The target was a thioredoxin-dependent peroxiredoxin from unclassified Methanomassiliicoccales.

Target sequence: MITGKAPPLGTKVVDFTLPDESNRPVGLSELRADGPVLIFFYPSDFGMLCSIQMGEVRDKYQQFVDAGVRVVGISTNTYYSHAAWRSNMRLPFTLLSDVDGKVAEAFGVLCPKDSWFKGRACRSAFIISKEGVLLYAWVPEDTHQTPDIDGLIKECRKITGR

Starting minibinder sequence: MTERAQAIENVPAFFRQFGFNPAKIGEIRRATIARVLPRFRRRVERLLRRFEDDDDPLGRDIRAIFSDFLEDPEAYLRRRR

Here is the predicted structure of the unmutated complex.
Amino acid sequence: MITGKAPPLGTKVVDFTLPDESNRPVGLSELRADGPVLIFFYPSDFGMLCSIQMGEVRDKYQQFVDAGVRVVGISTNTYYSHAAWRSNMRLPFTLLSDVDGKVAEAFGVLCPKDSWFKGRACRSAFIISKEGVLLYAWVPEDTHQTPDIDGLIKECRKITGR
Amino acid sequence: MTERAQAIENVPAFFRQFGFNPAKIGEIRRATIARVLPRFRRRVERLLRRFEDDDDPLGRDIRAIFSDFLEDPEAYLRRRR
Repeated sequence: MITGKAPPLGTKVVDFTLPDESNRPVGLSELRADGPVLIFFYPSDFGMLCSIQMGEVRDKYQQFVDAGVRVVGISTNTYYSHAAWRSNMRLPFTLLSDVDGKVAEAFGVLCPKDSWFKGRACRSAFIISKEGVLLYAWVPEDTHQTPDIDGLIKECRKITGR
Repeated sequence: MTERAQAIENVPAFFRQFGFNPAKIGEIRRATIARVLPRFRRRVERLLRRFEDDDDPLGRDIRAIFSDFLEDPEAYLRRRR
């Protein structure tokens, strides 16, 4: 059962504030203050596919920086888990804790009740403009699919003209 | 901090006992994963029973971290190849 639908492209997304890996509140307005933000939702820290995905993002992180896009990861893990995973993986970007799943639900990516990942963020990617407008959404039907990181870099460059 | 917070901090060490470095999981050969997975599964299942009735967010964290790895190791093996 689908728990919700992603917002339409070209609309303003819901604002949110979530704790980062140091338990500091971080708002979407802060994230987008200097340009577009790329949000990766994912089911869990330390997951095998999640680790492969974020390792590739880490390894190519300079390309996102060069494109002028800020990267953030969001999962339903606590900030304790994010701190441990971010440190172990040496991730160069912020991880936000959506413990109650309400942000994932607002983006239409809270995993269905009949899935193994019930109550977690299903794997997806969103690019939000500096103005808070949804410019790009990748929401696969199967959360075991990982995003095309090179394709996302190209999309970021198109958006910013870099 | 709590016993649960400490367990989360020690997750990398737990994985390394079985040759799994979470930071380098994509570099582990499929055959190696397949060979050690039964023992890893048994240890994880024992660990998860300690937190079976735990409804707080840290307990849910521990269950999520380890149960996801058990749920679909075959999906991981297929998608890397």

All structures and effects on binding were computed rather than measured.

## Mutant 1

With proline in place of Ser67 and lysine in place of Glu71, recognition of the target was predicted to deteriorate sharply. In the binder's third helix, Ser67 had grazed target Trp116 and Arg120, and Glu71 had rested against that tryptophan. The mutant could not be placed reliably and was discarded. Proline, which lacks a backbone amide hydrogen, may have disrupted the helix, although the charge reversal could also have contributed.

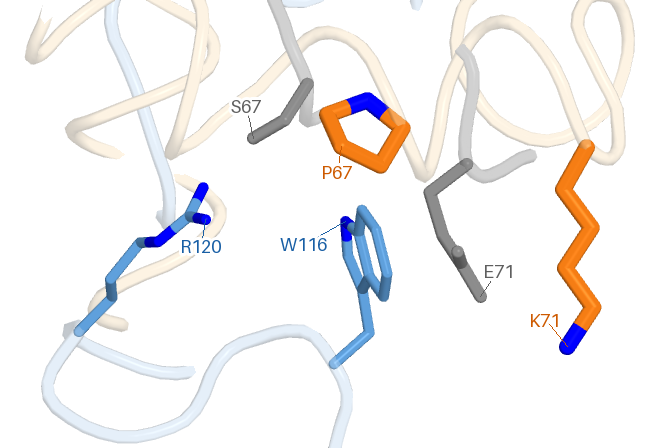
Proline in place of Ser67 and lysine in place of Glu71, overlaid on the earlier pose near target Trp116 and Arg120, with old side chains gray, new ones orange and target residues blue. Here and below, any dashes link polar atoms that lie close in one sampled model; a bond that most other predictions lack is treated as absent in the text.

## Mutant 2

Relative to the working design, tyrosine in place of Asp61, phenylalanine in place of Ile65 and tryptophan in place of Ser67 greatly weakened the predicted association. In the third helix, Asp61 had hydrogen-bonded to target Asn77 and Thr78, while Ile65 had lain against target Phe46. Three bulky rings may have crowded this face, but no dependable complex emerged to show it. The mutations were dropped.

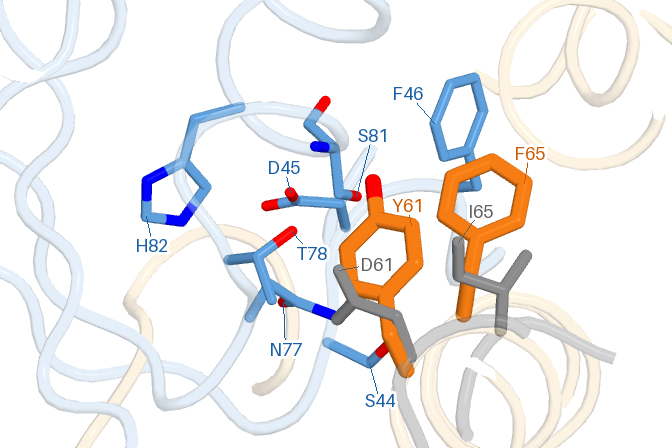
Tyrosine in place of Asp61 and phenylalanine in place of Ile65, overlaid on the earlier pose near target Phe46, Asn77 and Thr78.

## Mutant 3

Introducing lysine in place of Leu58 and tyrosine in place of Arg60 greatly decreased the computed affinity. Early in the third helix, Leu58 had nestled against target Thr78 and Tyr80, whereas Arg60 had scarcely reached target Val99. Putting a charge into a hydrophobic contact was a plausible cause, though the new binding geometry was uncertain. Neither mutation was kept.

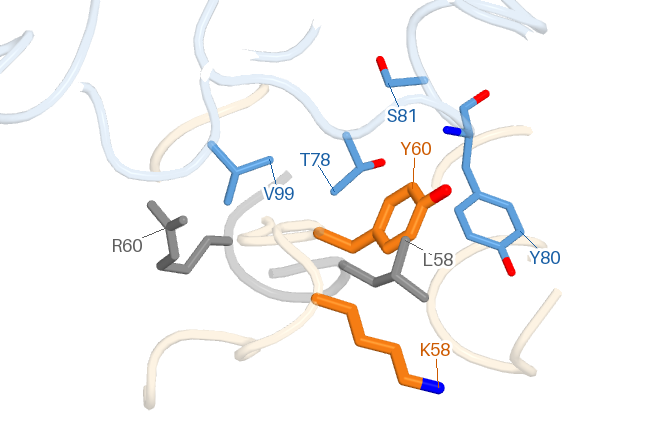
Lysine in place of Leu58 and tyrosine in place of Arg60, overlaid on the earlier pose near target Thr78, Tyr80 and Val99.

## Mutant 4

Introduced into the binder, tyrosine in place of Arg79 gave a predicted affinity that was essentially conserved. Late in the third helix, the arginine had hydrogen-bonded to the backbone of target His144. Tyrosine instead leaned on target Ile52, which binder Tyr76 ceased to touch. Gains and losses apparently balanced, and Arg79 stayed.

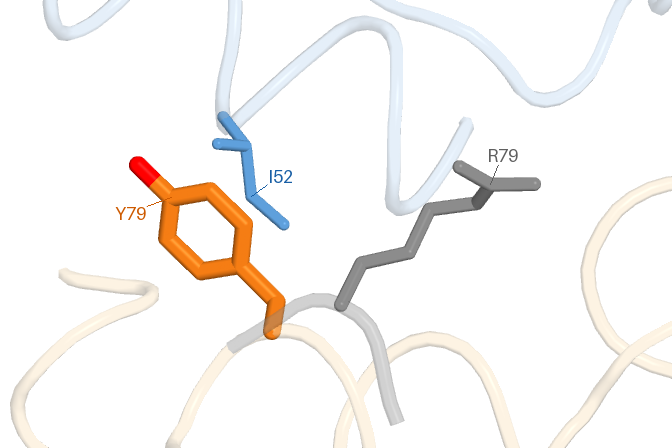
Tyrosine in place of Arg79 beside target Ile52, with the old binder overlaid on the new pose.

## Mutant 5

With leucine in place of Glu9 and valine in place of Pro22, recognition was predicted to improve. Position 9, in the first helix, only brushed target Ala84 before and after, and loop position 22 kept its contact with target Phe46, so local contacts did not explain the gain. Elsewhere, the backbone of binder Ala64 gained a hydrogen bond to target Arg120, while binder Ala75 left target His144. This mutant became the working design.

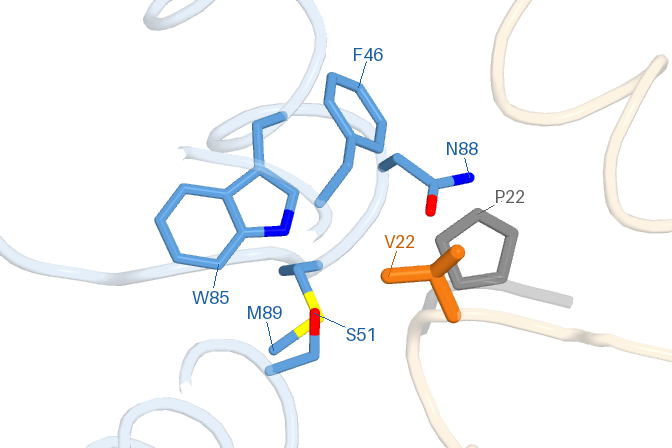
Valine in place of Pro22, near target Phe46, Trp85 and Met89.

## Mutant 6

Relative to the working design, valine in place of Arg80 did not appreciably alter the modelled association. Neither side chain made a lasting target contact from the binder's tail. Contacts elsewhere were both gained and lost, with no evident net benefit, and Arg80 was retained.

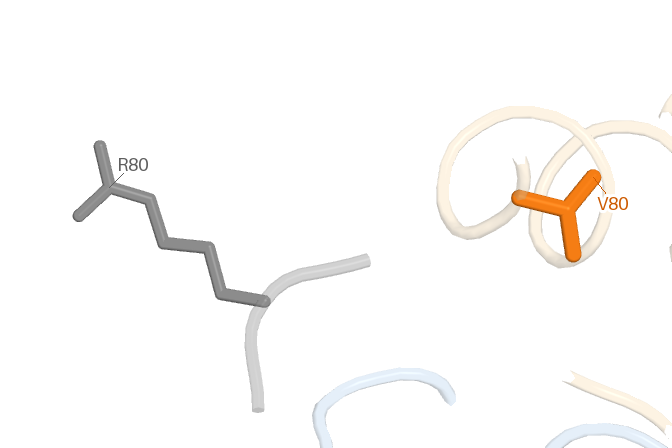
Valine in place of Arg80, with the old binder overlaid on the new pose and no target residue near enough to draw.

## Mutant 7

Introducing leucine in place of Ile65, aspartate in place of Glu71 and phenylalanine in place of Tyr76 greatly decreased the predicted affinity. Along the third helix, Ile65 had met target Phe46, Glu71 had met target Trp116, and Tyr76 had covered target Met48, Leu49 and Ile52. Although conservative, the mutations changed branching, shortened a side chain and removed a hydroxyl. No trustworthy arrangement resulted, so none could be singled out, and all were discarded.

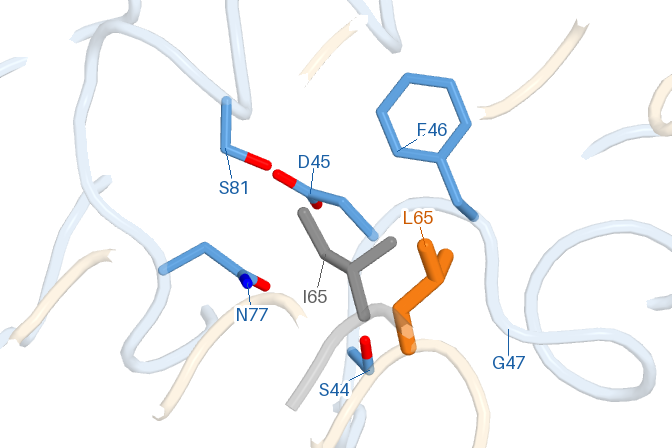
Leucine in place of Ile65, near target Ser44, Phe46 and Asn77.

## Mutant 8

Introduced alone, threonine in place of Asp61 gave a computed affinity that was severely compromised. From the third helix, the aspartate had hydrogen-bonded to target Asn77 and to both the side chain and backbone of target Thr78. The mutant had no well-defined binding mode. Neutral, branched threonine probably could not reproduce the carboxylate's network, and loss of that network may also have hurt mutant 2. Asp61 stayed.

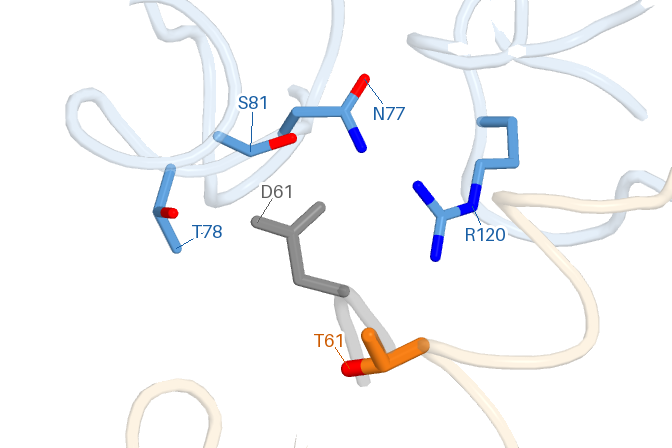
Threonine in place of Asp61, near target Asn77 and Thr78.

## Mutant 9

With tyrosine in place of Ala23, leucine in place of Asp61 and tyrosine in place of Phe69, recognition was expected to deteriorate sharply. Binder loop residue Ala23 had touched target Met89, and Phe69, in the third helix, had lain over target Gly47 and Met48. The new complex was too uncertain to interpret, but leucine's inability to replace the hydrogen bonds of binder Asp61 was a likely factor. The mutant was set aside.

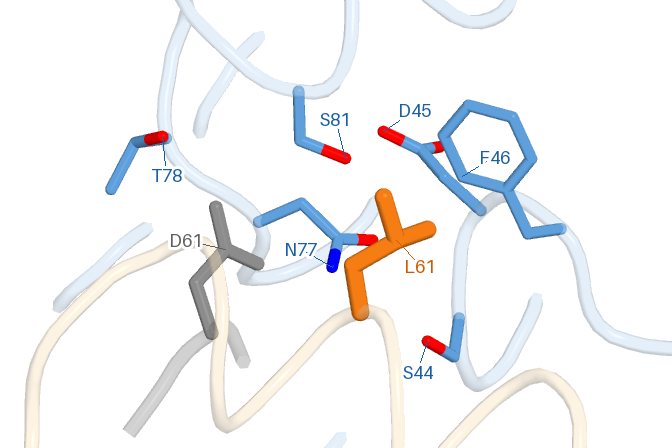
Leucine in place of Asp61, overlaid on the earlier pose near target Asn77 and Thr78.

## Mutant 10

Relative to the working design, glutamine in place of Ala5 strengthened the predicted association. By this stage the first-helix alanine had no persistent target contact, whereas the longer glutamine reached target Tyr80. Binder Leu9 also settled against that ring, binder Ile33 met target Met48, and the backbone of binder Ala23 hydrogen-bonded to target Arg58. Fuller coverage of the tyrosine plausibly helped, and Gln5 was carried forward.

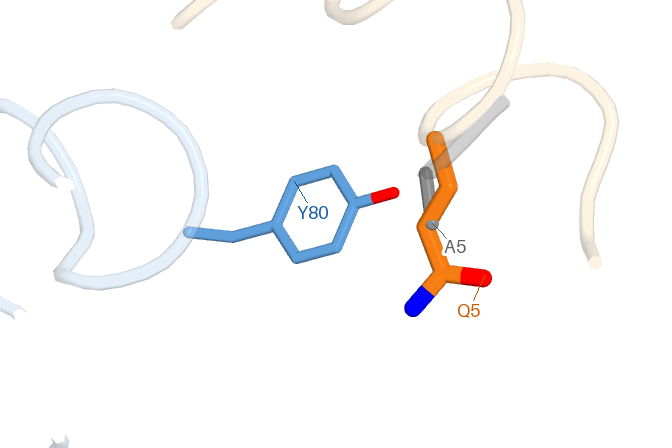
Glutamine in place of Ala5, beside target Tyr80.

## Mutant 11

Introducing arginine in place of Ala23 and threonine in place of Asp68 increased the computed affinity. In the binder's loop, Ala23 had contacted target Arg58 and Met89. Arginine instead hydrogen-bonded to the backbone of target Asn88 and lay against target Arg90, despite their like charges. In the third helix, Thr68 preserved the aspartate's contact with target Phe117 and added a hydrogen bond to target Arg120. Either new bond could have helped, and both mutations were kept.

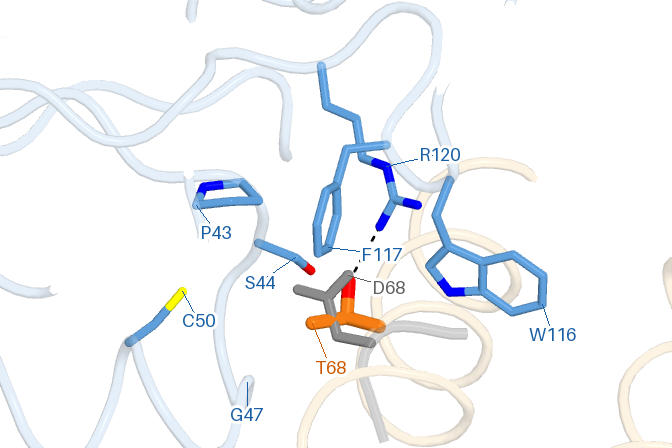
Threonine in place of Asp68, near target Ser44, Phe117 and Arg120.

## Mutant 12

Introduced together, glutamate in place of Leu9 and aspartate in place of Glu71 gave a predicted affinity that was roughly conserved. Binder Glu9 maintained the contact with target Tyr80 and added a hydrogen bond to it, while the shorter acid at position 71 still reached target Trp116 and His144. However, binder Val22 lost target Phe46 and binder Phe69 lost target Met48, perhaps offsetting the new bond. The working design was unchanged.

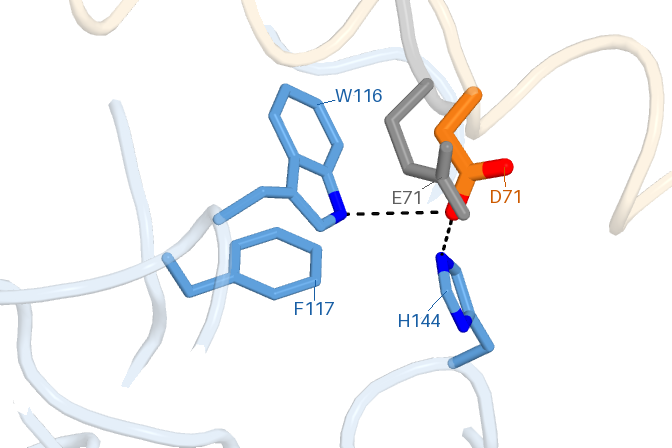
Aspartate in place of Glu71, near target Trp116, Phe117 and His144.

## Mutant 13

With threonine in place of Phe69, recognition was predicted to deteriorate. The ring had extended from the third helix across target Phe46, Gly47 and Met48, whereas the small, polar threonine only skimmed the first of these. The uncompensated loss of hydrophobic packing was the likely cause, and the mutation was rejected.

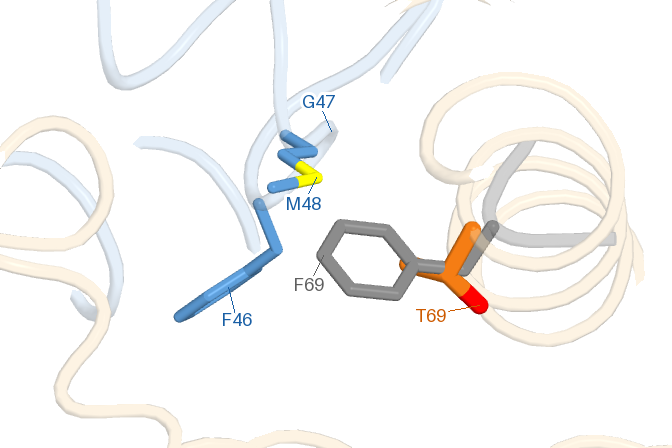
Threonine in place of Phe69, near target Phe46, Gly47 and Met48.

## Mutant 14

Relative to the working design, tyrosine in place of Phe15 and methionine in place of Phe69 strengthened the modelled association. In the first helix, Phe15 had hardly met target Phe46, but tyrosine, with its added hydroxyl, hydrogen-bonded to that residue's backbone. Methionine, like threonine before it, surrendered most of the packing at position 69. Binder Phe20 and Asp72 gained contacts with target Met48 and Gly47, respectively, while binder Val22 lost target Phe46. The new bond and repacking may have outweighed the losses, and the pair was adopted.

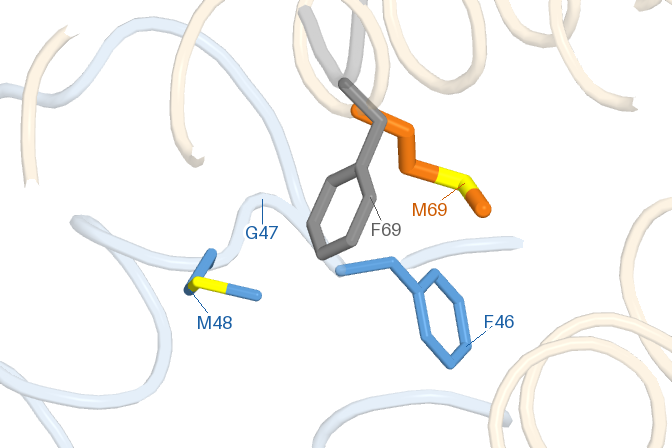
Methionine in place of Phe69, near target Phe46, Gly47 and Met48.

## Mutant 15

Introducing leucine in place of Ile25 left the predicted affinity practically unchanged. This binder loop position remained against target Met48 and exchanged target Ser51 for Ile52. The two hydrophobic isomers seemed to serve about equally well, and isoleucine was retained.

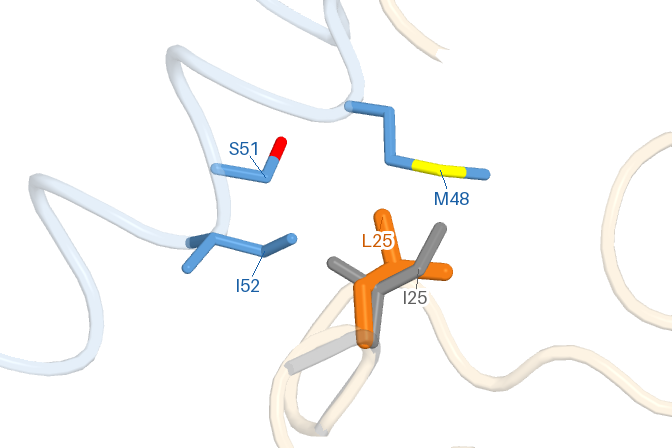
Leucine in place of Ile25, near target Met48, Ser51 and Ile52.

## Mutant 16

Introduced together, leucine in place of Ile25 and glutamate in place of Ala31 gave a computed affinity that was largely conserved. Here the leucine kept target Met48 but lost target Ser51 without a replacement. Position 31, in the second helix, made no consistent target contact with either side chain, which probably explained its tolerance of a charge. Neither mutation was adopted.

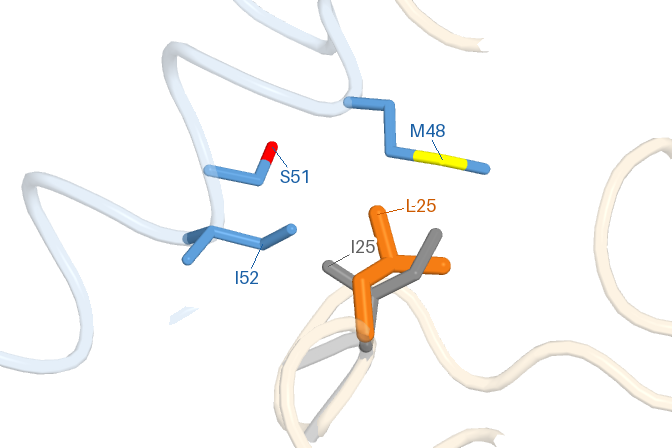
Leucine in place of Ile25 in the double mutant, near target Met48, Ser51 and Ile52.

## Mutant 17

With alanine in place of Val11, leucine in place of Ile25 and methionine in place of Pro73, recognition was predicted to improve. Position 11, in the first helix, still touched target Phe46, and position 73, in the third, still touched target Met48. Binder Leu25 lay against target Met48 and Ile52. Among other shifts, binder Tyr15 gained a hydrogen bond to the backbone of target Met48 and binder Met69 closed onto target Phe46, while binder Phe20 lost its packing.

Because leucine alone had been neutral, the gain probably involved the other mutations. Alanine and methionine both suit helices better than the residues they replaced, but neither was tested separately. All three were kept.

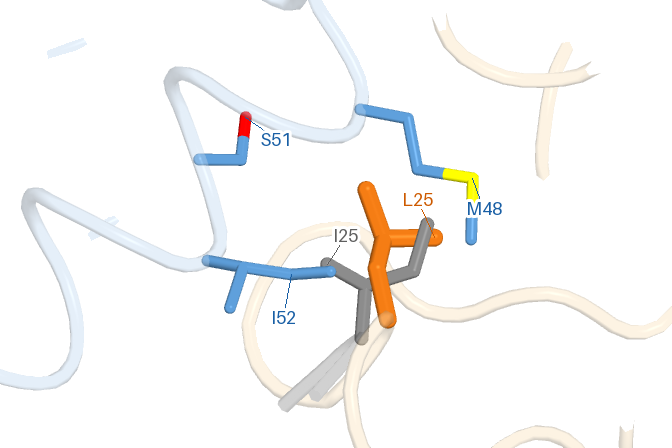
Leucine in place of Ile25 in the triple mutant, near target Met48, Ser51 and Ile52.

## What the predictions favored

Mutant 17 was the best design overall, with a confidently modelled interface and far better predicted binding than the start.

Final sequence: MTERQQAILNAPAFYRQFGFNVRKLGEIRRATIARVLPRFRRRVERLLRRFEDDDDPLGRDIRAIFSTMLEDMEAYLRRRR

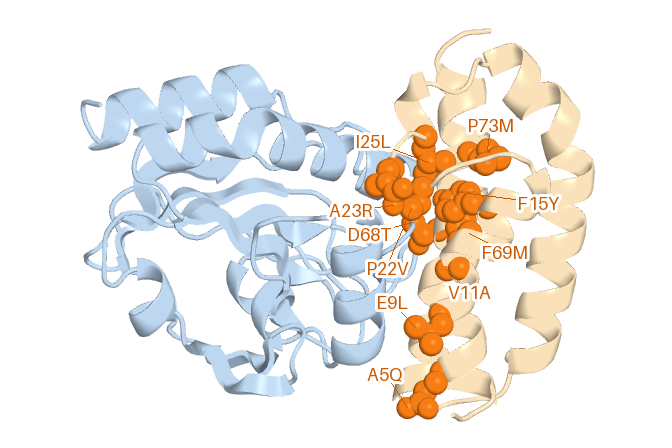
The final complex, with the target pale blue, the binder pale orange and side chains that differ from the start as orange spheres.

The predictions favored aspartate at binder position 61, hydrogen-bonded to target Asn77 and Thr78; every mutant lacking it fared far worse. They also favored nonpolar cover for target Phe46, from binder Ala11, Pro12, Ile65 and Met69, and for target Met48, from binder Leu25, Ile33, Met73 and Tyr76. Target Tyr80 was best served by side chains long enough to reach it, namely binder Gln5, Ile8, Leu9 and Leu58.

Around this packing, the preferred combinations supplied hydrogen bonds, from binder Tyr15 and Arg23 to the target backbone and from binder Thr68 to target Arg120. An acid at binder position 71 engaged target His144 beside Trp116.

The predictions argued against replacing binder Asp61 or leaving a small polar residue at position 69 without compensation. Less certainly, since these mutations came in groups, they disfavored proline or tryptophan at binder position 67, lysine at 58 or 71, and reshaping Ile65. The mutations tried at binder positions 31, 79 and 80 offered no predicted advantage.